# Side-chain replacements in a nanobody against a Dabb family protein

The target was a Dabb family protein from Bacillota, and the binder was a 121-residue nanobody (VHH).

Target sequence: MMVKHLVSWKFKPELSEEQKAAVAAEFNERLQAVKAVAEGVVDVKVIAPPLPTSSADIVLDSTFVSAEALAAYQVHPGHVEAVGVCVKPYLTDRTCCDYECE

Starting nanobody sequence: QVQLQESGGGLVQAGGSLRLSCAASGRTSGTYAMGWYRQAPGKERELVATIYYLGLTEYADSVRGRFTIARDNAKNTVYLQMNSLNPEDTAVYYCNADIFDRRRGEFEDYWGQGTQVTVSS

Predicted complex (target, then binder):
């Protein structure tokens, strides 16, 4: 069974549209670099913006071969750095859903 | 291996302005936030202003609208423009940088030695 790690946020209200785009691009770039070296990462997508029907501003849609791979990915130094650089200063209202999939 | 050098402090009359600067040197790749804290006699050190890697700024309520933080990425230097100074702004001002340590996998804070700002009435 594979694992989906689906996370969503809102941008802090003081961000400009240019800053929102820069945050999303930087976050995606850093997470793709982690995917390139971490084992068991099937896919990582940063979606900004999602469709207009969404309540969130930015979504991380990621897939792992196992829960163990997800756990290892989350503590990977590249992931820790990406969160500190891109998430903590700019994003709020985190919601996370992890589930098994085919 | 990271050093922060503050400058620009001094004595100024109330209503005046000062501009502080802080230059970072050493292994500064991975610097993701820089900022200023201050400590007045008998008080705890408090945040004044922070600027993050992608340009977001934060200010203490007591300085909002009077102080402006800016960064020169080419010089790895952060500035604090302090306008409309009053005696309550008198303090030692410390530069702070938050830098990712790849060996430990953690962010660590670095501090300058401080620069005195004195506002006379």
């Amino acid at each position: 069974m594979m694992v989906k790690h689906l996370v969503s946020w809102k941008f802090k209200p003081e961000l400009s549209e240019e800053q929102k785009a820069a945050v999303a691009a930087e976050f995606n770039e850093r997470l793709q670099a982690v995917k390139a070296v971490a084992e068991g990462v099937v896919d990582v997508k940063v979606i900004a913006p999602p469709l207009p029907t969404s309540s969130a501003d930015i979504v991380l849609d990621s897939t792992f071969v196992s829960a163990e791979a997800l756990a290892a990915y989350q503590v990977h130094p590249g992931h820790v750095e990406a969160v500190g650089v891109c998430v903590k200063p700019y994003l709020t209202d985190r919601t996370c859903c992890d589930y098994e999939c085919e | 291996q990271v050093q922060l050098q503050e400058s620009g402090g001094g004595l100024v009359q109330a209503g005046g302005s000062l501009r502080l600067s802080c230059a970072a040197s050493g292994r500064t790749s991975g610097t993701y936030a820089m900022g200023w804290y201050r400590q007045a006699p008998g008080k705890e050190r408090e945040l004044v202003a922070t600027i993050y890697y992608l340009g977001l700024t934060e200010y203490a309520d007591s300085v909002r609208g009077r102080f402006t933080i800016a960064r020169d990425n080419a010089k790895n230097t952060v500035y604090l423009q302090m306008n409309s100074l009053n005696p309550e702004d008198t303090a030692v001002y410390y530069c702070n940088a938050d830098i990712f340590d790849r060996r430990r996998g953690e962010f660590e804070d670095y501090w300058g030695q401080g620069t005195q700002v004195t506002v006379s009435s």

The site combined helical target residues, including V23, E26, P77, V80, E81, G84 and V85, with loop residues such as E14, L15, P89 and Y90. The nanobody's CDR2 loop spanned the target's loop residues, V23, E26 and V85, while CDR1 and CDR3 met the helix around E81. Numbering is sequential along each chain and follows no antibody scheme.

All structures were computed models, and all binding outcomes were predictions drawn from them, not measurements. Each candidate was made from, and compared with, the best design so far, called the parent sequence.

## 1. T31D/Y53M/L54F/R102A

In the starting binder, T31 in CDR1 had no steady partner, and R102 in CDR3 only grazed target E81. In CDR2, Y53 rested on target V85, while L54 lay against V23, E26 and Y90 and made a backbone hydrogen bond to Y90.

Together the replacements were predicted to improve binding, and all were carried forward. D31 formed a salt bridge with target R30, and A102 brushed P77. M53 lay against target E26, with a backbone hydrogen bond to Y90. F54 kept the leucine's contacts, adding target A22 and a backbone hydrogen bond to Q19. The larger ring may have covered this surface more fully, although no replacement could be credited alone.

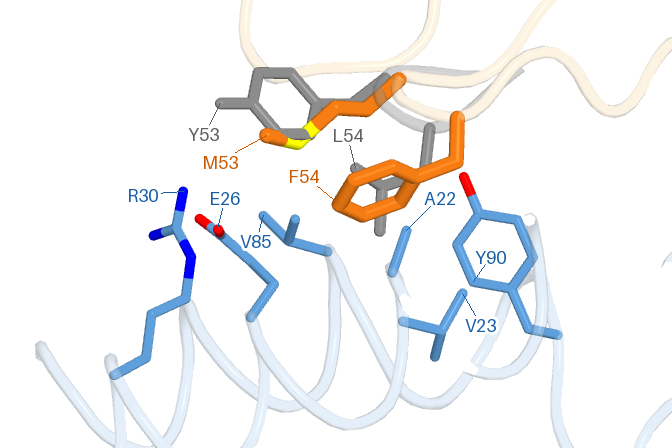
Binder L54F and Y53M beside target A22, V23, E26, V85 and Y90, with old side chains in gray, new ones in orange and target residues in blue. These views use one predicted model apiece and draw its polar contacts as dashes; the text follows the consensus of the predictions, so the two can differ.

## 2. G55S

Binder G55, in CDR2, made only marginal contact with target Q19. Serine was predicted to be tolerated, with no advantage, so glycine stayed. S55 was just as peripheral, and binder Y52 lost its contact with target Y90. There appeared to be room for a small side chain but little for it to gain.

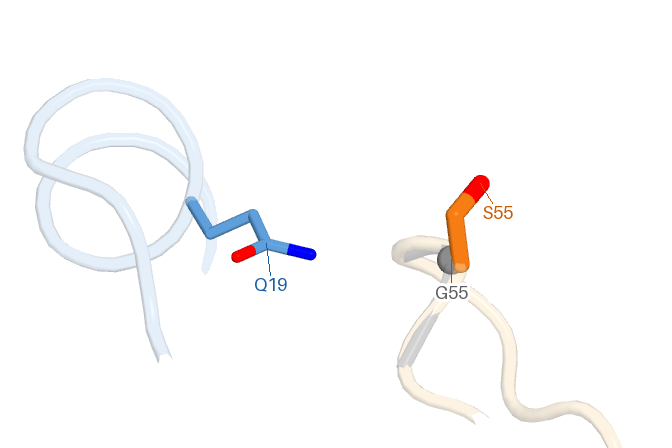
Binder G55S next to target Q19.

## 3. F100L

The ring of F100 in CDR3 sat against target P77, V80 and E81. With leucine, predicted affinity was far lower, and the parent sequence was retained. No reliable binding pose emerged. Leucine is also hydrophobic, which suggested that this patch needed the size or flat shape of the ring.

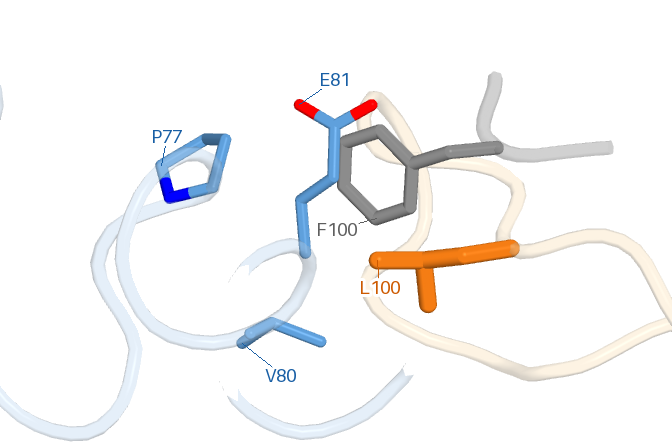
Binder F100L with target P77, V80 and E81.

## 4. Y32K

Y32 in CDR1 hydrogen-bonded to target E81 and lay against E81 and V85. Lysine was predicted to be advantageous and entered the parent sequence.

K32 contacted target G84 in place of the tyrosine's partners, and a salt bridge between binder E58 and target K12 disappeared. These contacts did not explain the gain. A positive charge may have suited the neighborhood of the acidic target E81, even without a direct salt bridge.

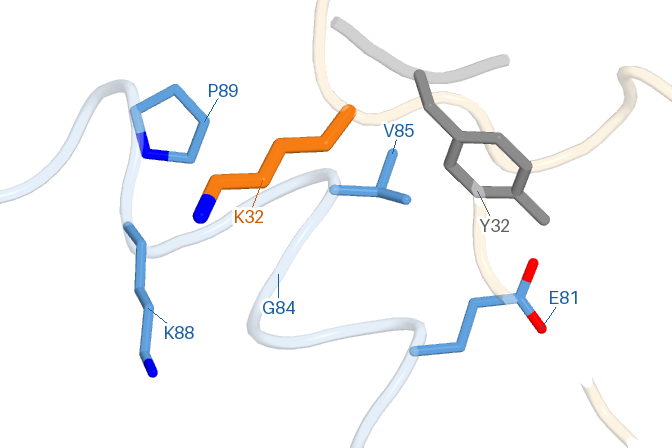
Binder Y32K among target E81, G84, V85, K88 and P89.

## 5. K32R

Binder K32, which leaned on target G84, was exchanged for arginine. Predicted affinity was essentially unchanged, and lysine was kept. R32 hydrogen-bonded to the backbone of target G84 and touched G84, V85 and P89. The added contacts brought no evident benefit, consistent with the shared positive charge being the more important feature.

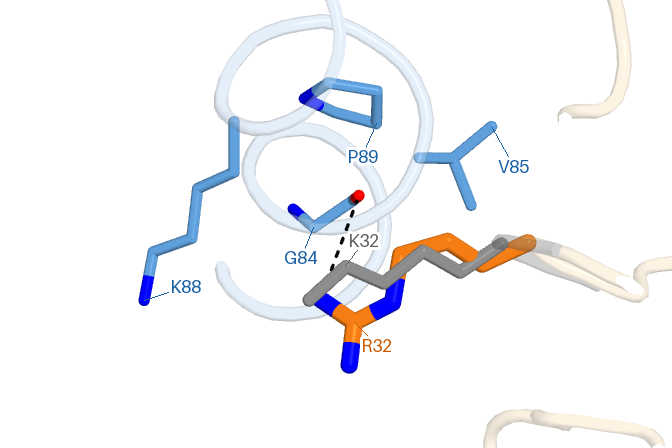
Binder K32R near target G84, V85, K88 and P89.

## 6. G30D/Y52K/L56V/F100Y

Binder G30 lightly touched target R30, E81 and V85. In CDR2, Y52 covered target P89 and Y90, and L56 met E14, L15 and Y90. Binder F100 rested on target P77, V80 and E81.

The combination was predicted to be severely damaging and was dropped. The nanobody could not be placed with confidence. Disturbed packing in both CDR2 and CDR3 was a plausible cause, but the individual effects could not be separated.

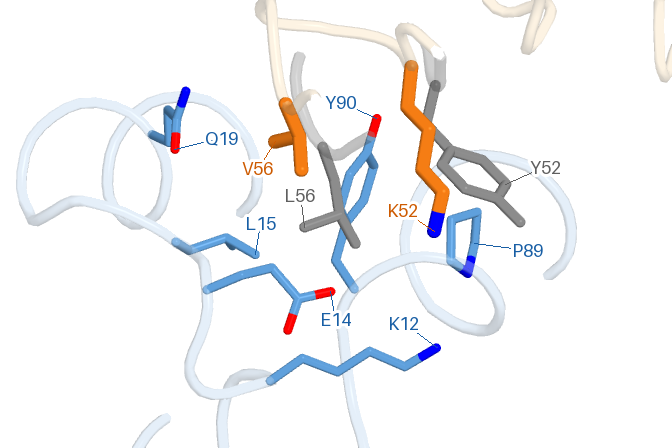
Binder L56V and Y52K with target E14, L15, P89 and Y90.

## 7. F107V

F107 in CDR3 lay across target E81, G84 and V85. Valine was predicted to impair binding greatly and was not adopted. The model gave no dependable complex. Because glycine has no side chain, target G84 leaves a shallow spot on the helix, which a ring could probably cover better than a short, branched valine.

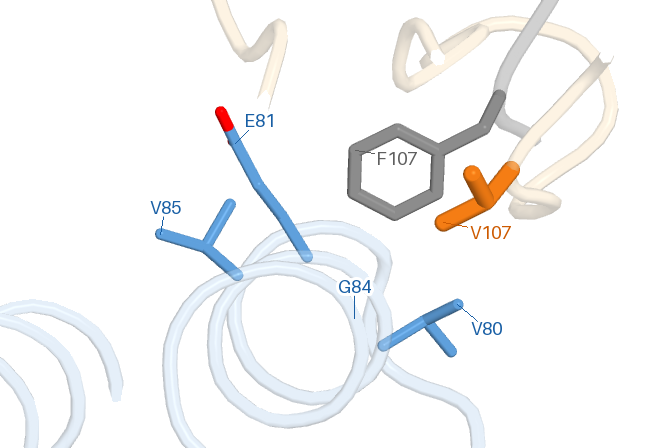
Binder F107V against target V80, E81, G84 and V85.

## 8. S29L

S29 in CDR1 only skimmed target E81. Predicted affinity was much lower with leucine, so serine remained. The nanobody took up a different pose, in which L29 had no steady target contact. The serine's faint contact did not account for so large an effect; a bulky hydrophobic residue may have altered the conformation of CDR1.

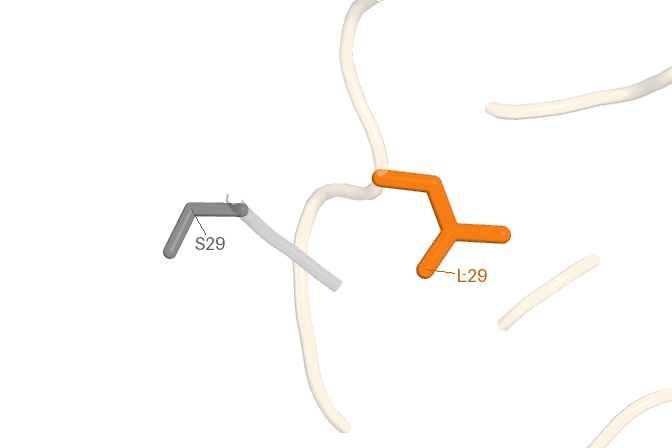
Binder S29L in an overlay of the two nanobodies, with no target residue near enough to draw.

## 9. Y52H/F54Q/G55P/F107L

Binder Y52 contacted target P89 and Y90, and F54 engaged Q19, A22, V23, E26 and Y90. Binder G55 grazed target Q19, while F107 covered E81, G84 and V85.

This candidate had far lower predicted affinity and was discarded. Its pose was too uncertain to read contacts from. Three large aromatic side chains were exchanged at once, and proline restricts the backbone, so either lost packing or a distorted CDR2 could have contributed.

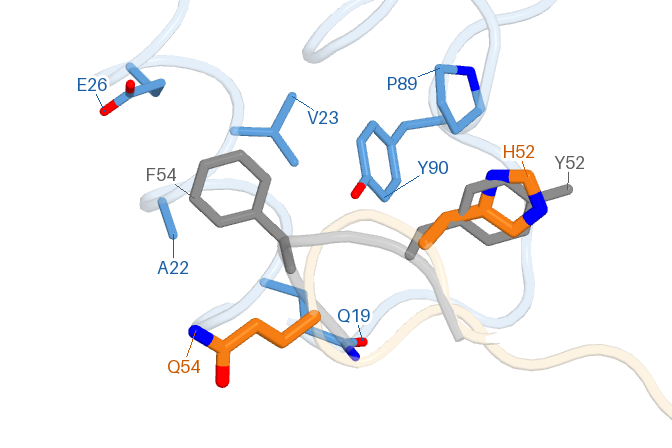
Binder F54Q and Y52H, overlaid on the parent pose, with target Q19, A22, V23, E26, P89 and Y90.

## 10. L56E

Binder L56 nestled among target E14, L15 and Y90. Glutamate was predicted to be highly damaging, and leucine was retained. No trustworthy pose was found. The replacement would have put a negative charge beside target E14 and deprived L15 and Y90 of a nonpolar partner, both probably unfavorable.

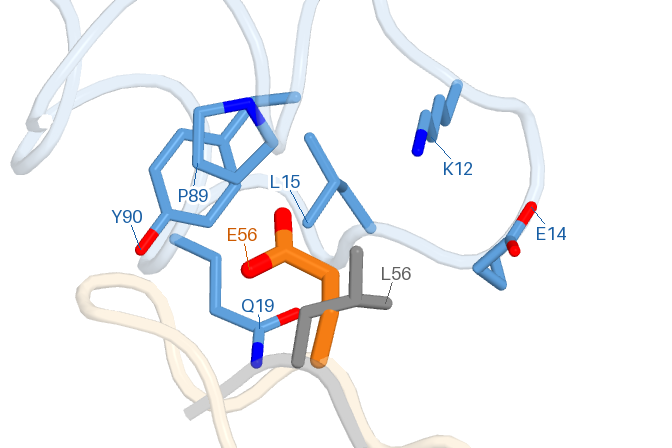
Binder L56E, overlaid on the parent pose, near target E14, L15 and Y90.

## 11. F100H

Histidine replaced binder F100, the ring facing target P77, V80 and E81. Predicted affinity fell sharply, leaving the parent sequence in place. The modelled complex was unreliable. Histidine is aromatic but smaller and more polar than phenylalanine, so a flat ring alone seemed insufficient for this largely nonpolar patch.

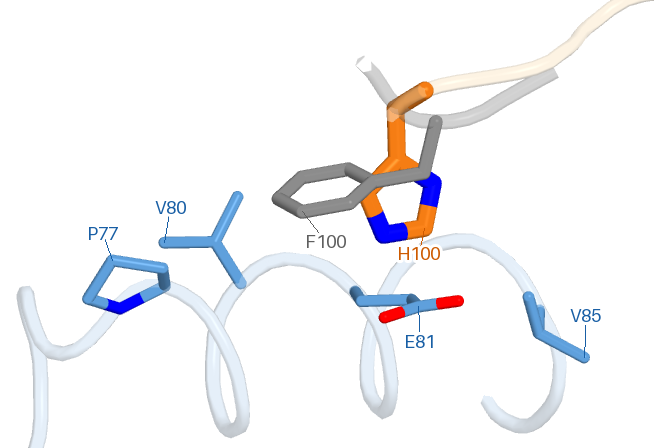
Binder F100H, overlaid on the parent pose, with target P77, V80, E81 and V85.

## 12. F100L

This replacement recurred in a parent sequence that now carried K32, with F100 still against target P77, V80 and E81. It was again predicted to impair binding severely and was rejected. Once more there was no credible pose, suggesting that binder K32 had not reduced the dependence on this ring.

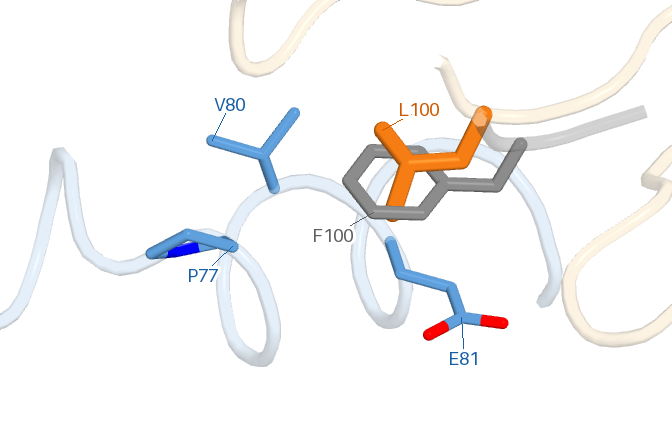
Binder F100L beside target P77, V80 and E81.

## 13. F54G

Binder F54 lay against target A22, V23, E26 and Y90, with backbone hydrogen bonds to Q19 and Y90. Glycine gave a far lower predicted affinity and was not kept. The model failed to settle on a convincing complex. Removing the ring probably emptied the space between the target helix and Y90, and the added flexibility may have loosened CDR2.

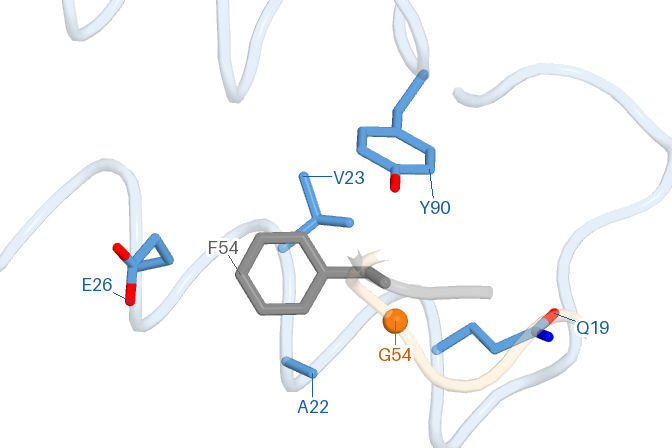
Binder F54G with target Q19, A22, V23, E26 and Y90.

## 14. S29L/Y52V/L56I/F107V

Binder S29 brushed target E81, Y52 and L56 flanked target Y90, and F107 lay over target E81, G84 and V85. The set was predicted to be strongly damaging and went no further. No pose could be assigned reliably. S29L and F107V had each been very unfavorable alone, so the result said little about Y52V or L56I.

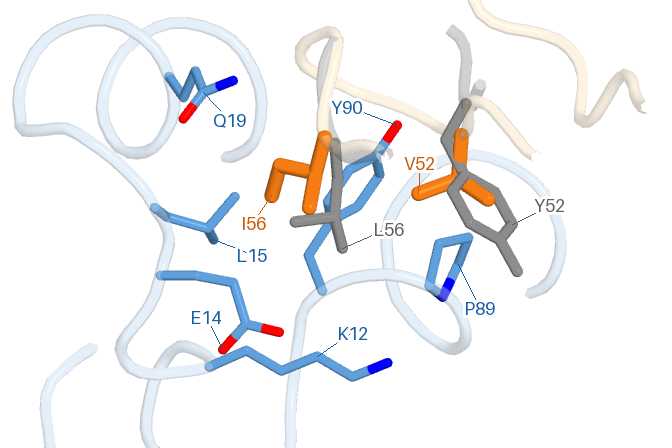
Binder L56I and Y52V, overlaid on the parent pose, with target E14, L15, P89 and Y90.

## 15. S29D/G30N/G55A/F107L

Three of the original binder residues made only glancing contacts: S29 with target E81, G30 with target R30, E81 and V85, and G55 with target Q19. F107 pressed against target E81, G84 and V85.

Predicted affinity dropped steeply, and none of the replacements was retained. The binding geometry was unresolved. Loss of the F107 ring offered a simple explanation, although changes in loop shape could also have mattered.

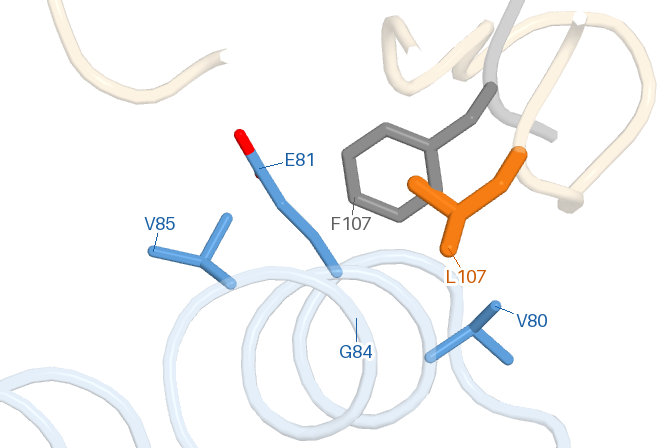
Binder F107L with target V80, E81, G84 and V85.

## 16. K32H

Histidine took the place of binder K32, which contacted target G84. The replacement was predicted to impair binding, so lysine stayed. H32 kept the contact with target G84 and added V85. Histidine is mostly uncharged at neutral pH, and both it and tyrosine fared worse than lysine while arginine matched it, supporting an inferred preference for positive charge.

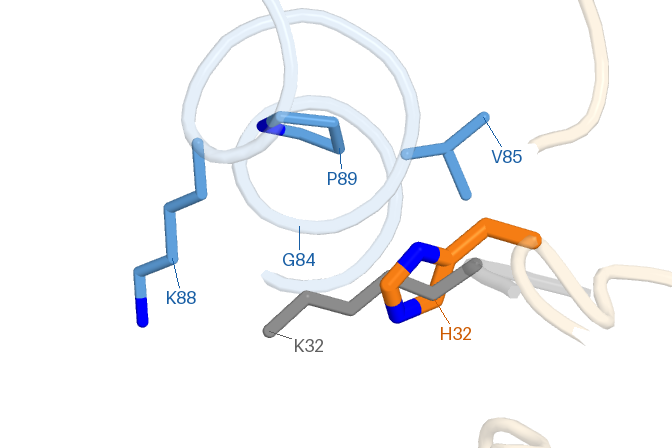
Binder K32H near target G84, V85, K88 and P89.

## 17. F107L

Here the only change was leucine for binder F107, the partner of target E81, G84 and V85. Predicted affinity was far lower, and phenylalanine was preserved. The nanobody had no well-defined placement. Neither leucine nor valine could stand in for the ring, implying that this helical surface called for a broad side chain as well as a hydrophobic one.

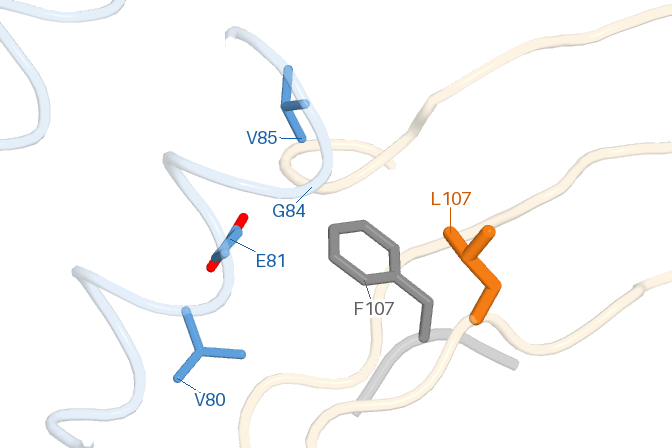
Binder F107L facing target V80, E81, G84 and V85.

## 18. F54Y

Tyrosine added a hydroxyl to binder F54, whose ring touched target A22, V23, E26 and Y90. The change was predicted to be damaging and was not carried forward.

Y54 retained those contacts and the backbone hydrogen bonds to target Q19 and Y90, and it gained a hydrogen bond to E26. However, binder M53 lost its backbone hydrogen bond to target Y90. Accommodating the hydroxyl may have shifted CDR2 at a cost greater than the new bond repaid.

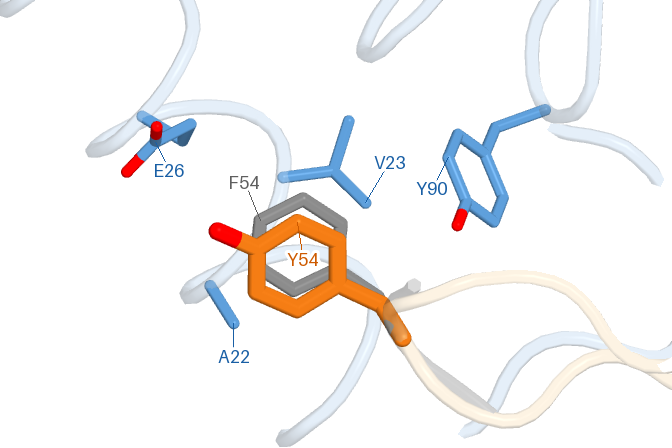
Binder F54Y among target A22, V23, E26 and Y90.

## 19. D31T

This replacement restored the starting residue at binder position 31. In the parent sequence, D31 no longer showed its salt bridge to target R30 and only grazed V85. Predicted affinity was higher with threonine, which was adopted.

T31 also made little contact beyond brushing target V85. Elsewhere in CDR1, however, R27 gained a salt bridge with target E81, and S29 a backbone hydrogen bond to target R30. The benefit was probably indirect: removing a negative charge may have let the loop settle more favorably near target E81.

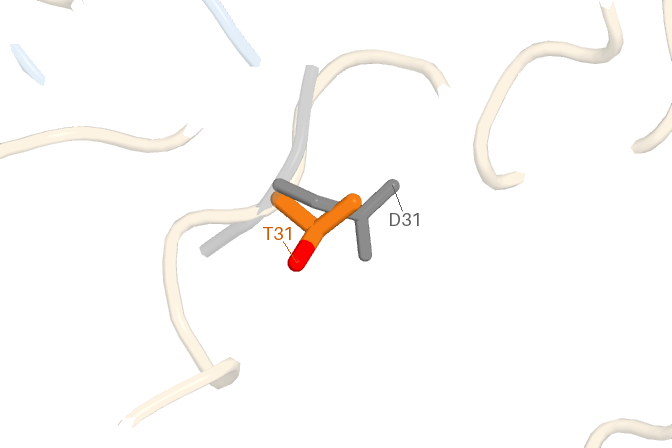
Binder D31T, with no target residue close enough to be shown.

## Final design

Candidate 19 was the best overall. It differed from the starting nanobody by Y32K/Y53M/L54F/R102A, had far higher predicted affinity, and formed a confidently modelled interface.

Final nanobody sequence: QVQLQESGGGLVQAGGSLRLSCAASGRTSGTKAMGWYRQAPGKERELVATIYMFGLTEYADSVRGRFTIARDNAKNTVYLQMNSLNPEDTAVYYCNADIFDARRGEFEDYWGQGTQVTVSS

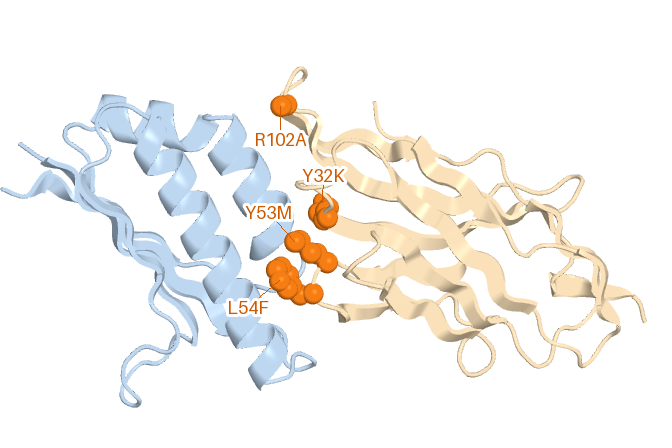
The final complex, with the target in pale blue, the binder in pale orange and side chains that differ from the start as orange spheres.

## What the target wants from a binder

The predictions favored an interface carried by four hydrophobic binder residues. F54 sat between target A22, V23, E26 and Y90, and L56 beside target L15 and Y90. F100 covered target P77 and V80, and F107 covered G84 and V85, with both rings touching E81. Phenylalanine was the best residue tried at binder positions 54, 100 and 107. Binder Y52 and M53 added contacts around target Y90, although neither was varied alone.

In CDR1, the predictions favored lysine or arginine at position 32, threonine over aspartate at 31, and serine over leucine at 29. They argued against shrinking the three phenylalanines, making the rings at 54 or 100 more polar, or placing an acidic residue at 56 near target E14. Extra hydrogen bonds alone did not ensure higher predicted affinity; the favored binder kept its hydrophobic contacts intact and presented positive charge near the target helix bearing E81.